# Shaping a Nanobody Against a Putative Thioesterase

The target is a putative thioesterase from Mycobacteriales, possibly one domain of a larger protein. The site spans several strands, a helix near the C-terminus and the neighboring loops.

Target sequence: MAEKSVVHTHRIPVRWSDFDMYRHMMNANYIELAQEARFAFAKDYFWSQDADFASVVRHLDVDFRYPLIWNGNHTVTVESQVTRVGNTSFTVYQEVKDTQGTVTCVIECVQVVVNEATQLPRPLTDKEKDILLNTAAVTVDE

Starting nanobody: EVQVVESGGGLVQPGGSLRLSCAASGFTFSDVYYNLAWYRQAPGNQHERVAIITSDGNTVYRDSVKGRFTISRDNAKNTGYLQMNSLKSEDTAVYYCATWVQRKGKIGPLKSYWGQGTQVTVSS

Co-folded model of the target and the binder:
Amino acid sequence: MAEKSVVHTHRIPVRWSDFDMYRHMMNANYIELAQEARFAFAKDYFWSQDADFASVVRHLDVDFRYPLIWNGNHTVTVESQVTRVGNTSFTVYQEVKDTQGTVTCVIECVQVVVNEATQLPRPLTDKEKDILLNTAAVTVDE
Amino acid sequence: EVQVVESGGGLVQPGGSLRLSCAASGFTFSDVYYNLAWYRQAPGNQHERVAIITSDGNTVYRDSVKGRFTISRDNAKNTGYLQMNSLKSEDTAVYYCATWVQRKGKIGPLKSYWGQGTQVTVSS
Repeated sequence: MAEKSVVHTHRIPVRWSDFDMYRHMMNANYIELAQEARFAFAKDYFWSQDADFASVVRHLDVDFRYPLIWNGNHTVTVESQVTRVGNTSFTVYQEVKDTQGTVTCVIECVQVVVNEATQLPRPLTDKEKDILLNTAAVTVDE
Repeated sequence: EVQVVESGGGLVQPGGSLRLSCAASGFTFSDVYYNLAWYRQAPGNQHERVAIITSDGNTVYRDSVKGRFTISRDNAKNTGYLQMNSLKSEDTAVYYCATWVQRKGKIGPLKSYWGQGTQVTVSS
């Protein structure tokens, strides 16, 4: 019996200036949308529980699958799911979706947790691991 | 086809021990990044996570079982374990193995797989 993992969803209003002359979302803006969603993820899951959490991006893998077009698409949805938890790092898989649910871009983002003052990598705490692993939990259906 | 199957449940007196096993098939632990967790559900309650282990060896335990339960895995046998010591009546539940997997070298979401459960009964 298999179920989908729980994903974080963030809706982002977009502006005409996020698009090029052909009404396509500019490639760099997908990365910024994904970053905003990871910020919302941290706000909803870490800072809401008063955890002191800071991370930096170590790696992005970006796959542009379908153009996001400025034609009734005034809000973009970014879904984020933790796919790996390491000792000092974790990985977030993200999908950028248009208003019709089409996956336009997928991102895999590896983040390293840092001491905020020194900016040096540090181990995840047990609380931080628990939070990250809970965002991957699913509900078992009856 | 991917499956996980629990075994090792049963009836035990308070203070006793049981070891649960979670045998995985349809994939090999060494080929994936995974989380493997034990959940339990008593009648009338919601599922609760008891313990979780990652492919990197990170573990998290529910506070009520810390020091009594140990989660582990054997990648060669494709099997996860939950060693349950000093069992209490409050530990009585159906225990479920759950795993989330991502194949190495592929970008994509985690897929989750759940077993059918094994009953653990601690009776005085």

All structures and shifts in binding described here come from computational assessment of predicted interfaces, not from measurement. Residues are numbered sequentially along each chain, not by an antibody scheme. Each step alters the working design, the best nanobody so far, and is compared with it.

## The CDR loops across the strands and helix

The first step combines Y33L/Q102H/G108V. Binder Tyr33 hydrogen-bonds to and lies against target Arg84, binder Gln102 hydrogen-bonds to target Glu108, and binder Gly108 grazes target Thr83 and Tyr93. The combination ranks worse and is dropped. No reliable pose emerges; lost hydrogen bonds may contribute, but no single change can be blamed.

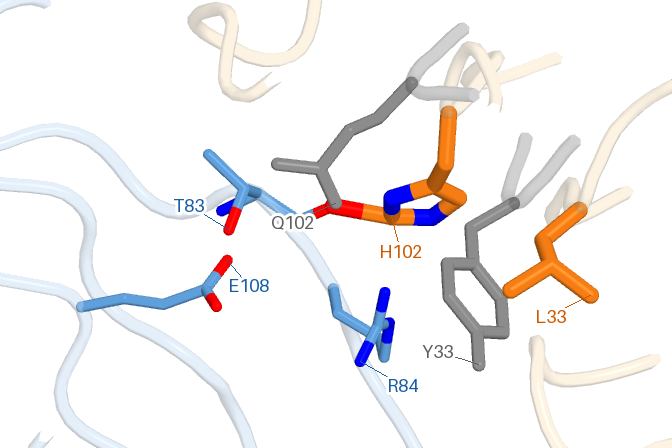
Q102H and Y33L are shown near target Thr83, Arg84 and Glu108, with old side chains gray, new ones orange and target residues blue. Each close-up shows one of several predicted models, with close polar atoms joined by dashes; the text follows the consensus of the predictions, so the two can differ.

Next comes N35Y/N58S/V60Y. Binder Asn35 just reaches target Leu133 and Ala136. Binder Asn58 hydrogen-bonds to target Lys129 and the backbone of Val85 and Gly86, while binder Val60 rests on target Lys129 and Asp130. The result is a predicted loss, so the starting design stays. The complex is too uncertain to separate the three effects.

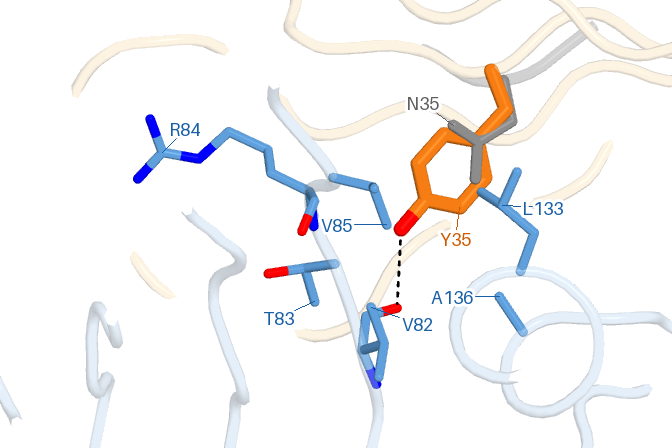
N35Y is shown with target Val82 through Val85, Leu133 and Ala136.

Q102L/L110N replaces the partner of target Glu108 along with binder Leu110, which leans on target Thr83 and hydrogen-bonds through its backbone to target Gln81. The pair is computed to be unfavorable and is discarded. Without a dependable pose, one can only suspect that exchanging polar and nonpolar character suits one or both positions poorly.

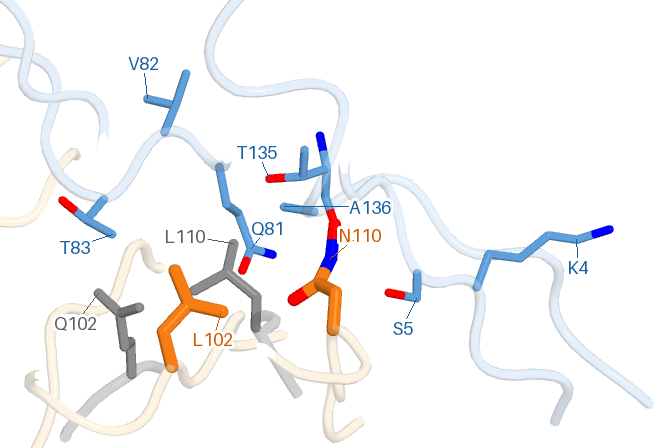
L110N and Q102L are shown near target Ser5, Gln81 and Thr83, with the old binder laid onto the new pose.

## CDR2 beside the target's Gly86 loop

N58V removes the binder amide that bonds to target Val85, Gly86 and Lys129. It ranks far better and becomes the working design. Valine nestles against the same residues without hydrogen bonds; binder Val60 also gains contact with target Leu133, and binder Trp114 with target Met1. A compact nonpolar group probably fits well against the loop and the lysine's hydrocarbon stem, and costs less than an amide to remove from water.

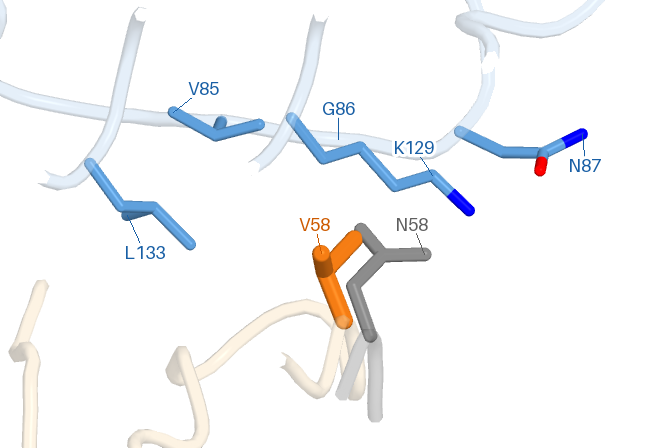
N58V is shown among target Val85, Gly86, Asn87, Lys129 and Leu133.

## CDR1 and CDR3 on the strands

In Y33F/I107A/P109F, binder Tyr33 loses its hydroxyl beside target Arg84. Binder Ile107 starts against target Asp61, Tyr93, Val106 and Glu108, and binder Pro109 against Tyr93 alone. The set is a predicted gain and is carried forward. Phe33 still lies on Arg84, Ala107 keeps only Tyr93, and Phe109 spreads over target Val7, Glu79, Gln81, Tyr93 and Glu95. That broad coverage may outweigh the lost contacts, including those of binder Arg49 and Val60 with target Leu133, though the step isolates no change.

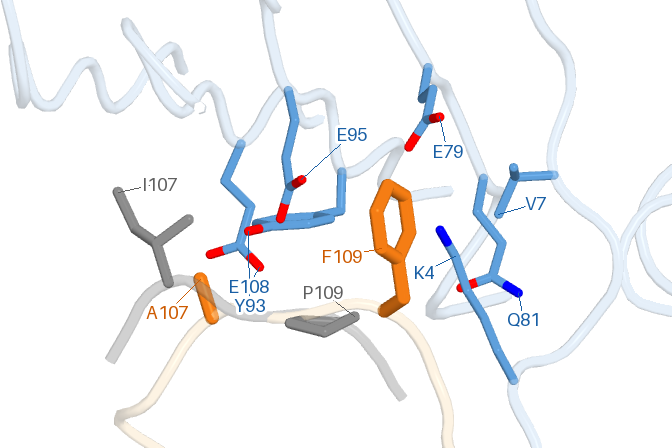
I107A and P109F are shown with target Val7, Glu79, Gln81, Tyr93, Glu95 and Glu108.

Q102Y enlarges a binder residue that now only brushes target Thr83 and Glu108. It is predicted to be harmful, and glutamine stays. The tyrosine presses on both residues and hydrogen-bonds to Glu108, so the contacts do not explain the loss.

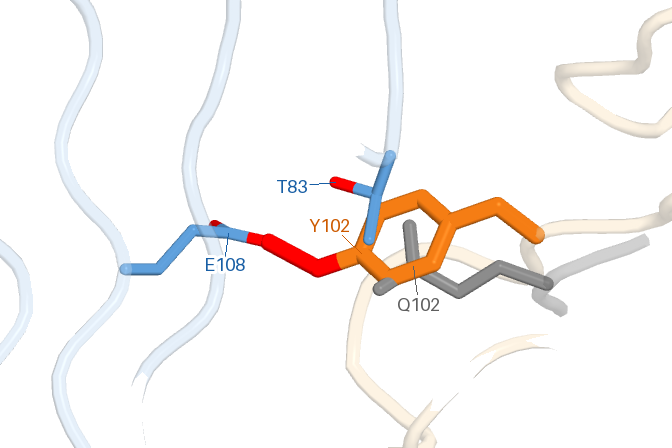
Q102Y is shown beside target Thr83 and Glu108.

G108Y adds a ring where the binder's glycine skims target Thr83 and Tyr93. It ranks far worse and is rejected. Tyrosine makes no closer contact, and binder Leu110 loses its packing against target Gln81. The loop may need a backbone shape that glycine adopts most easily.

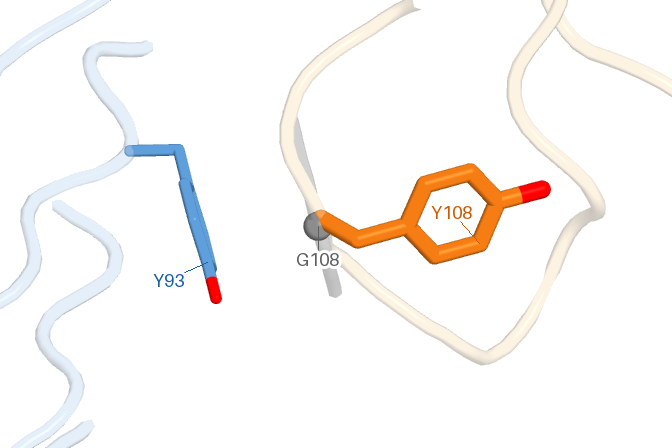
G108Y is shown next to target Tyr93.

## Around the helix at target Leu133

T54V swaps a hydroxyl for a methyl at binder Thr54, which touches target Leu133 and hydrogen-bonds to the backbone of target Val85. The predicted loss is large, so threonine is retained. Valine keeps the Leu133 contact, but the hydrogen bond disappears, as does the salt bridge from binder Asp56 to target Arg84. The hydroxyl likely helps position CDR2.

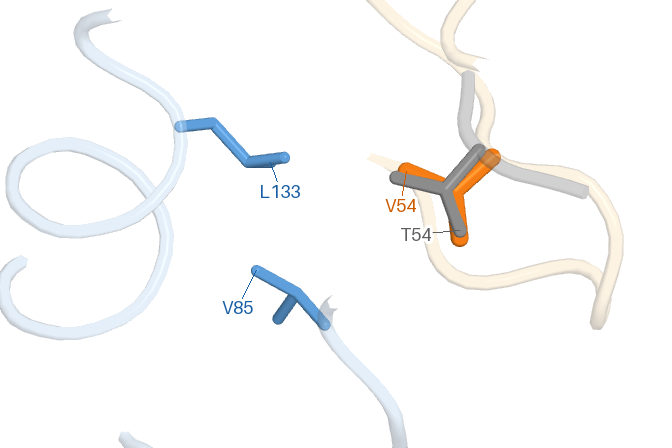
T54V is shown with target Val85 and Leu133.

I52V/W100L shrinks two binder residues: Ile52, which sits on target Leu133, and Trp100, which touches target Val138 and hydrogen-bonds to the backbone of target Ala136. The pair is predicted to be roughly harmless, and the working design stays as it is. Val52 scarcely reaches Leu133, and Leu100 keeps only Val138. Binder Arg49 and Val60 regain their Leu133 contacts, which may compensate.

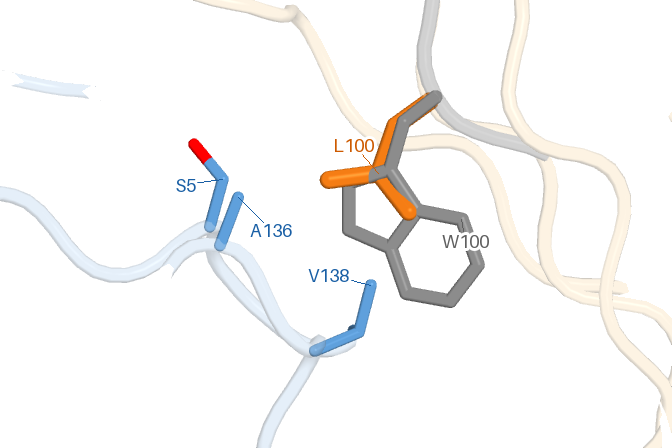
W100L is shown near target Ser5, Ala136 and Val138.

## CDR1, CDR3 and the target's N-terminal end

N35E/F109L puts a charge at binder Asn35, which lightly touches target Leu133, and removes the binder ring spanning target Val7, Glu79, Gln81, Tyr93 and Glu95. It is computed to be strongly unfavorable and is dropped. No trustworthy pose results. A buried carboxylate, reduced coverage of the strands, or both could be responsible.

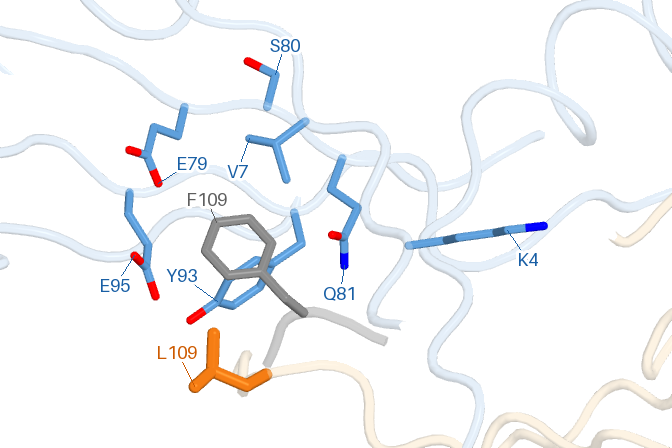
F109L is shown with target Val7, Glu79, Gln81, Tyr93 and Glu95.

G108P returns to the binder glycine near target Thr83 and Tyr93. It ranks far worse, and glycine remains. The pose is uncertain, but losses with both proline and tyrosine suggest a need for glycine's flexibility or small size.

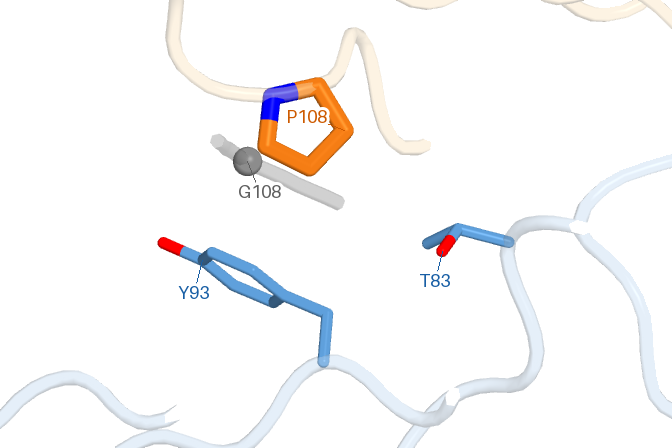
G108P is shown beside target Thr83 and Tyr93.

Y113M replaces the binder ring resting on target Ala2. This brings a large predicted loss and is set aside. The nanobody cannot be placed with confidence; perhaps flexible methionine supports the target's N-terminus, or CDR3 itself, less well than a flat ring.

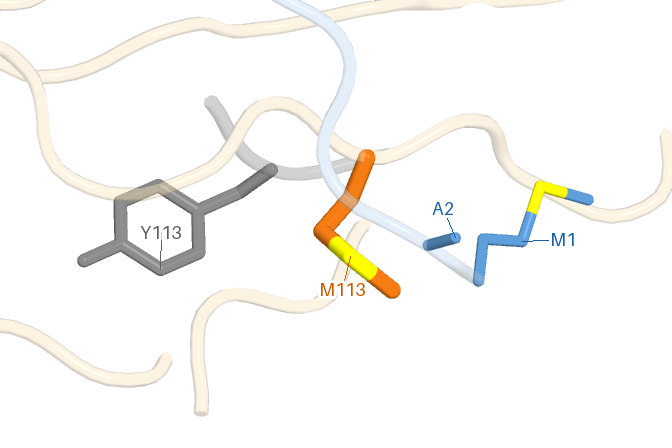
Y113M is shown with target Met1 and Ala2.

## The helix, strands and chain ends

V60K lengthens and charges the binder residue lying against target Lys129 and Asp130. It is predicted to be very harmful and is not kept. No convincing pose is found. Although lysine could in principle pair with Asp130, crowding or repulsion from Lys129 may dominate.

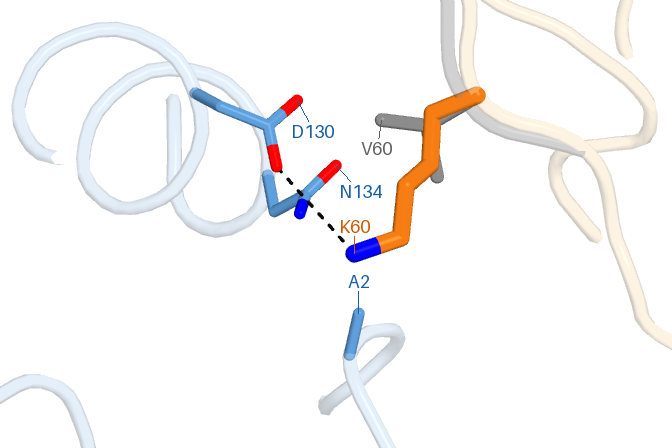
V60K is shown with target Ala2, Asp130 and Asn134, the old binder laid onto the new pose.

N35Y/S112Y changes binder Asn35, in marginal contact with target Leu133, and binder Ser112, hydrogen-bonded to the backbone of target Glu3. The pair is computed to be favorable and joins the working design. Tyr35 hydrogen-bonds to the backbone of target Val82 and Arg84 and fits against Thr83, Arg84, Val85 and Leu133. Tyr112 pairs backbone to backbone with target Glu3 and lies against it and Thr139. Binder Tyr39 and Arg49 also gain bonds to the backbone of target Ala137.

The rings plausibly fill unused space, though neither is tested alone. The earlier loss with N35Y may therefore reflect its companion changes or the different background.

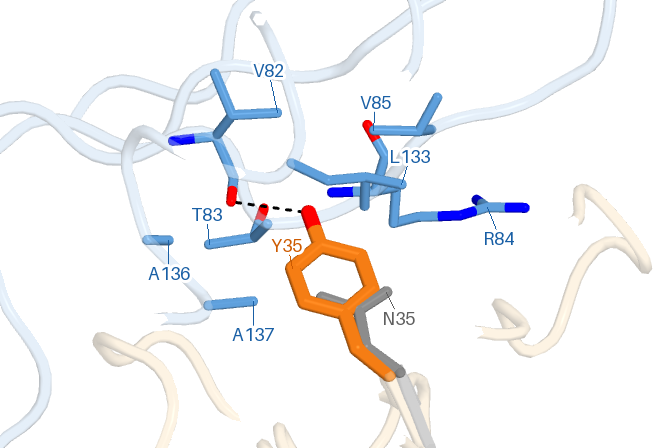
N35Y is shown among target Val82 through Val85, Leu133, Ala136 and Ala137.

D56S/F109A/Y112R alters three binder contacts: the salt bridge from Asp56 to target Arg84, Phe109 on the strands, and Tyr112 on target Glu3 and Thr139. It ranks far worse and is discarded. There is no reliable pose to inspect, but removing a charge pair and two rings together probably sacrifices too much of the interface.

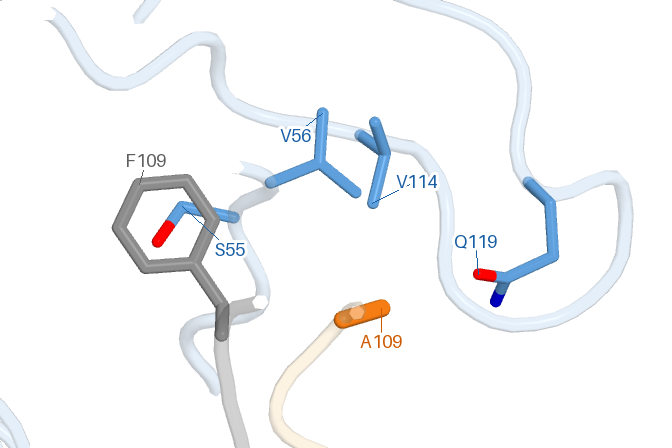
F109A is shown with target Ser55, Val56, Val114 and Gln119, the old binder laid onto the new pose.

## The whole interface

The best design carries Y33F/N35Y/N58V/I107A/P109F/S112Y. It ranks far better than the start, and its interface is predicted with confidence.

Final nanobody: EVQVVESGGGLVQPGGSLRLSCAASGFTFSDVFYYLAWYRQAPGNQHERVAIITSDGVTVYRDSVKGRFTISRDNAKNTGYLQMNSLKSEDTAVYYCATWVQRKGKAGFLKYYWGQGTQVTVSS

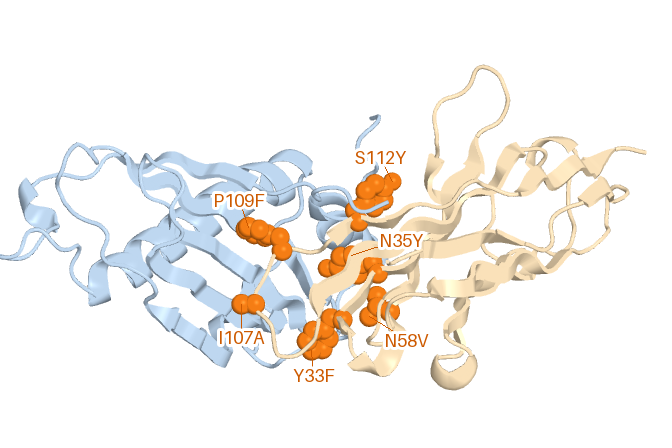
The final complex is shown with the target pale blue, the binder pale orange and side chains that differ from the start as orange spheres.

Near the target's Gly86 loop and helix, the predictions favor a compact nonpolar residue at binder position 58, the clearest single gain. They also favor keeping the Thr54 hydroxyl and a small valine at 60. Salt bridges from binder Asp56 to target Arg84 and binder Arg49 to target Asp130 persist, though neither is tested alone.

Across the strands and chain ends, the predictions favor aromatic residues at binder positions 35, 109, 112 and 113, with the evidence for the first three coming from combined changes. Positions 52 and 100 tolerate smaller nonpolar residues as a pair. The changes predicted to be worth avoiding include tyrosine or proline in place of binder Gly108, valine at 54, lysine at 60, tyrosine at 102 and methionine at 113.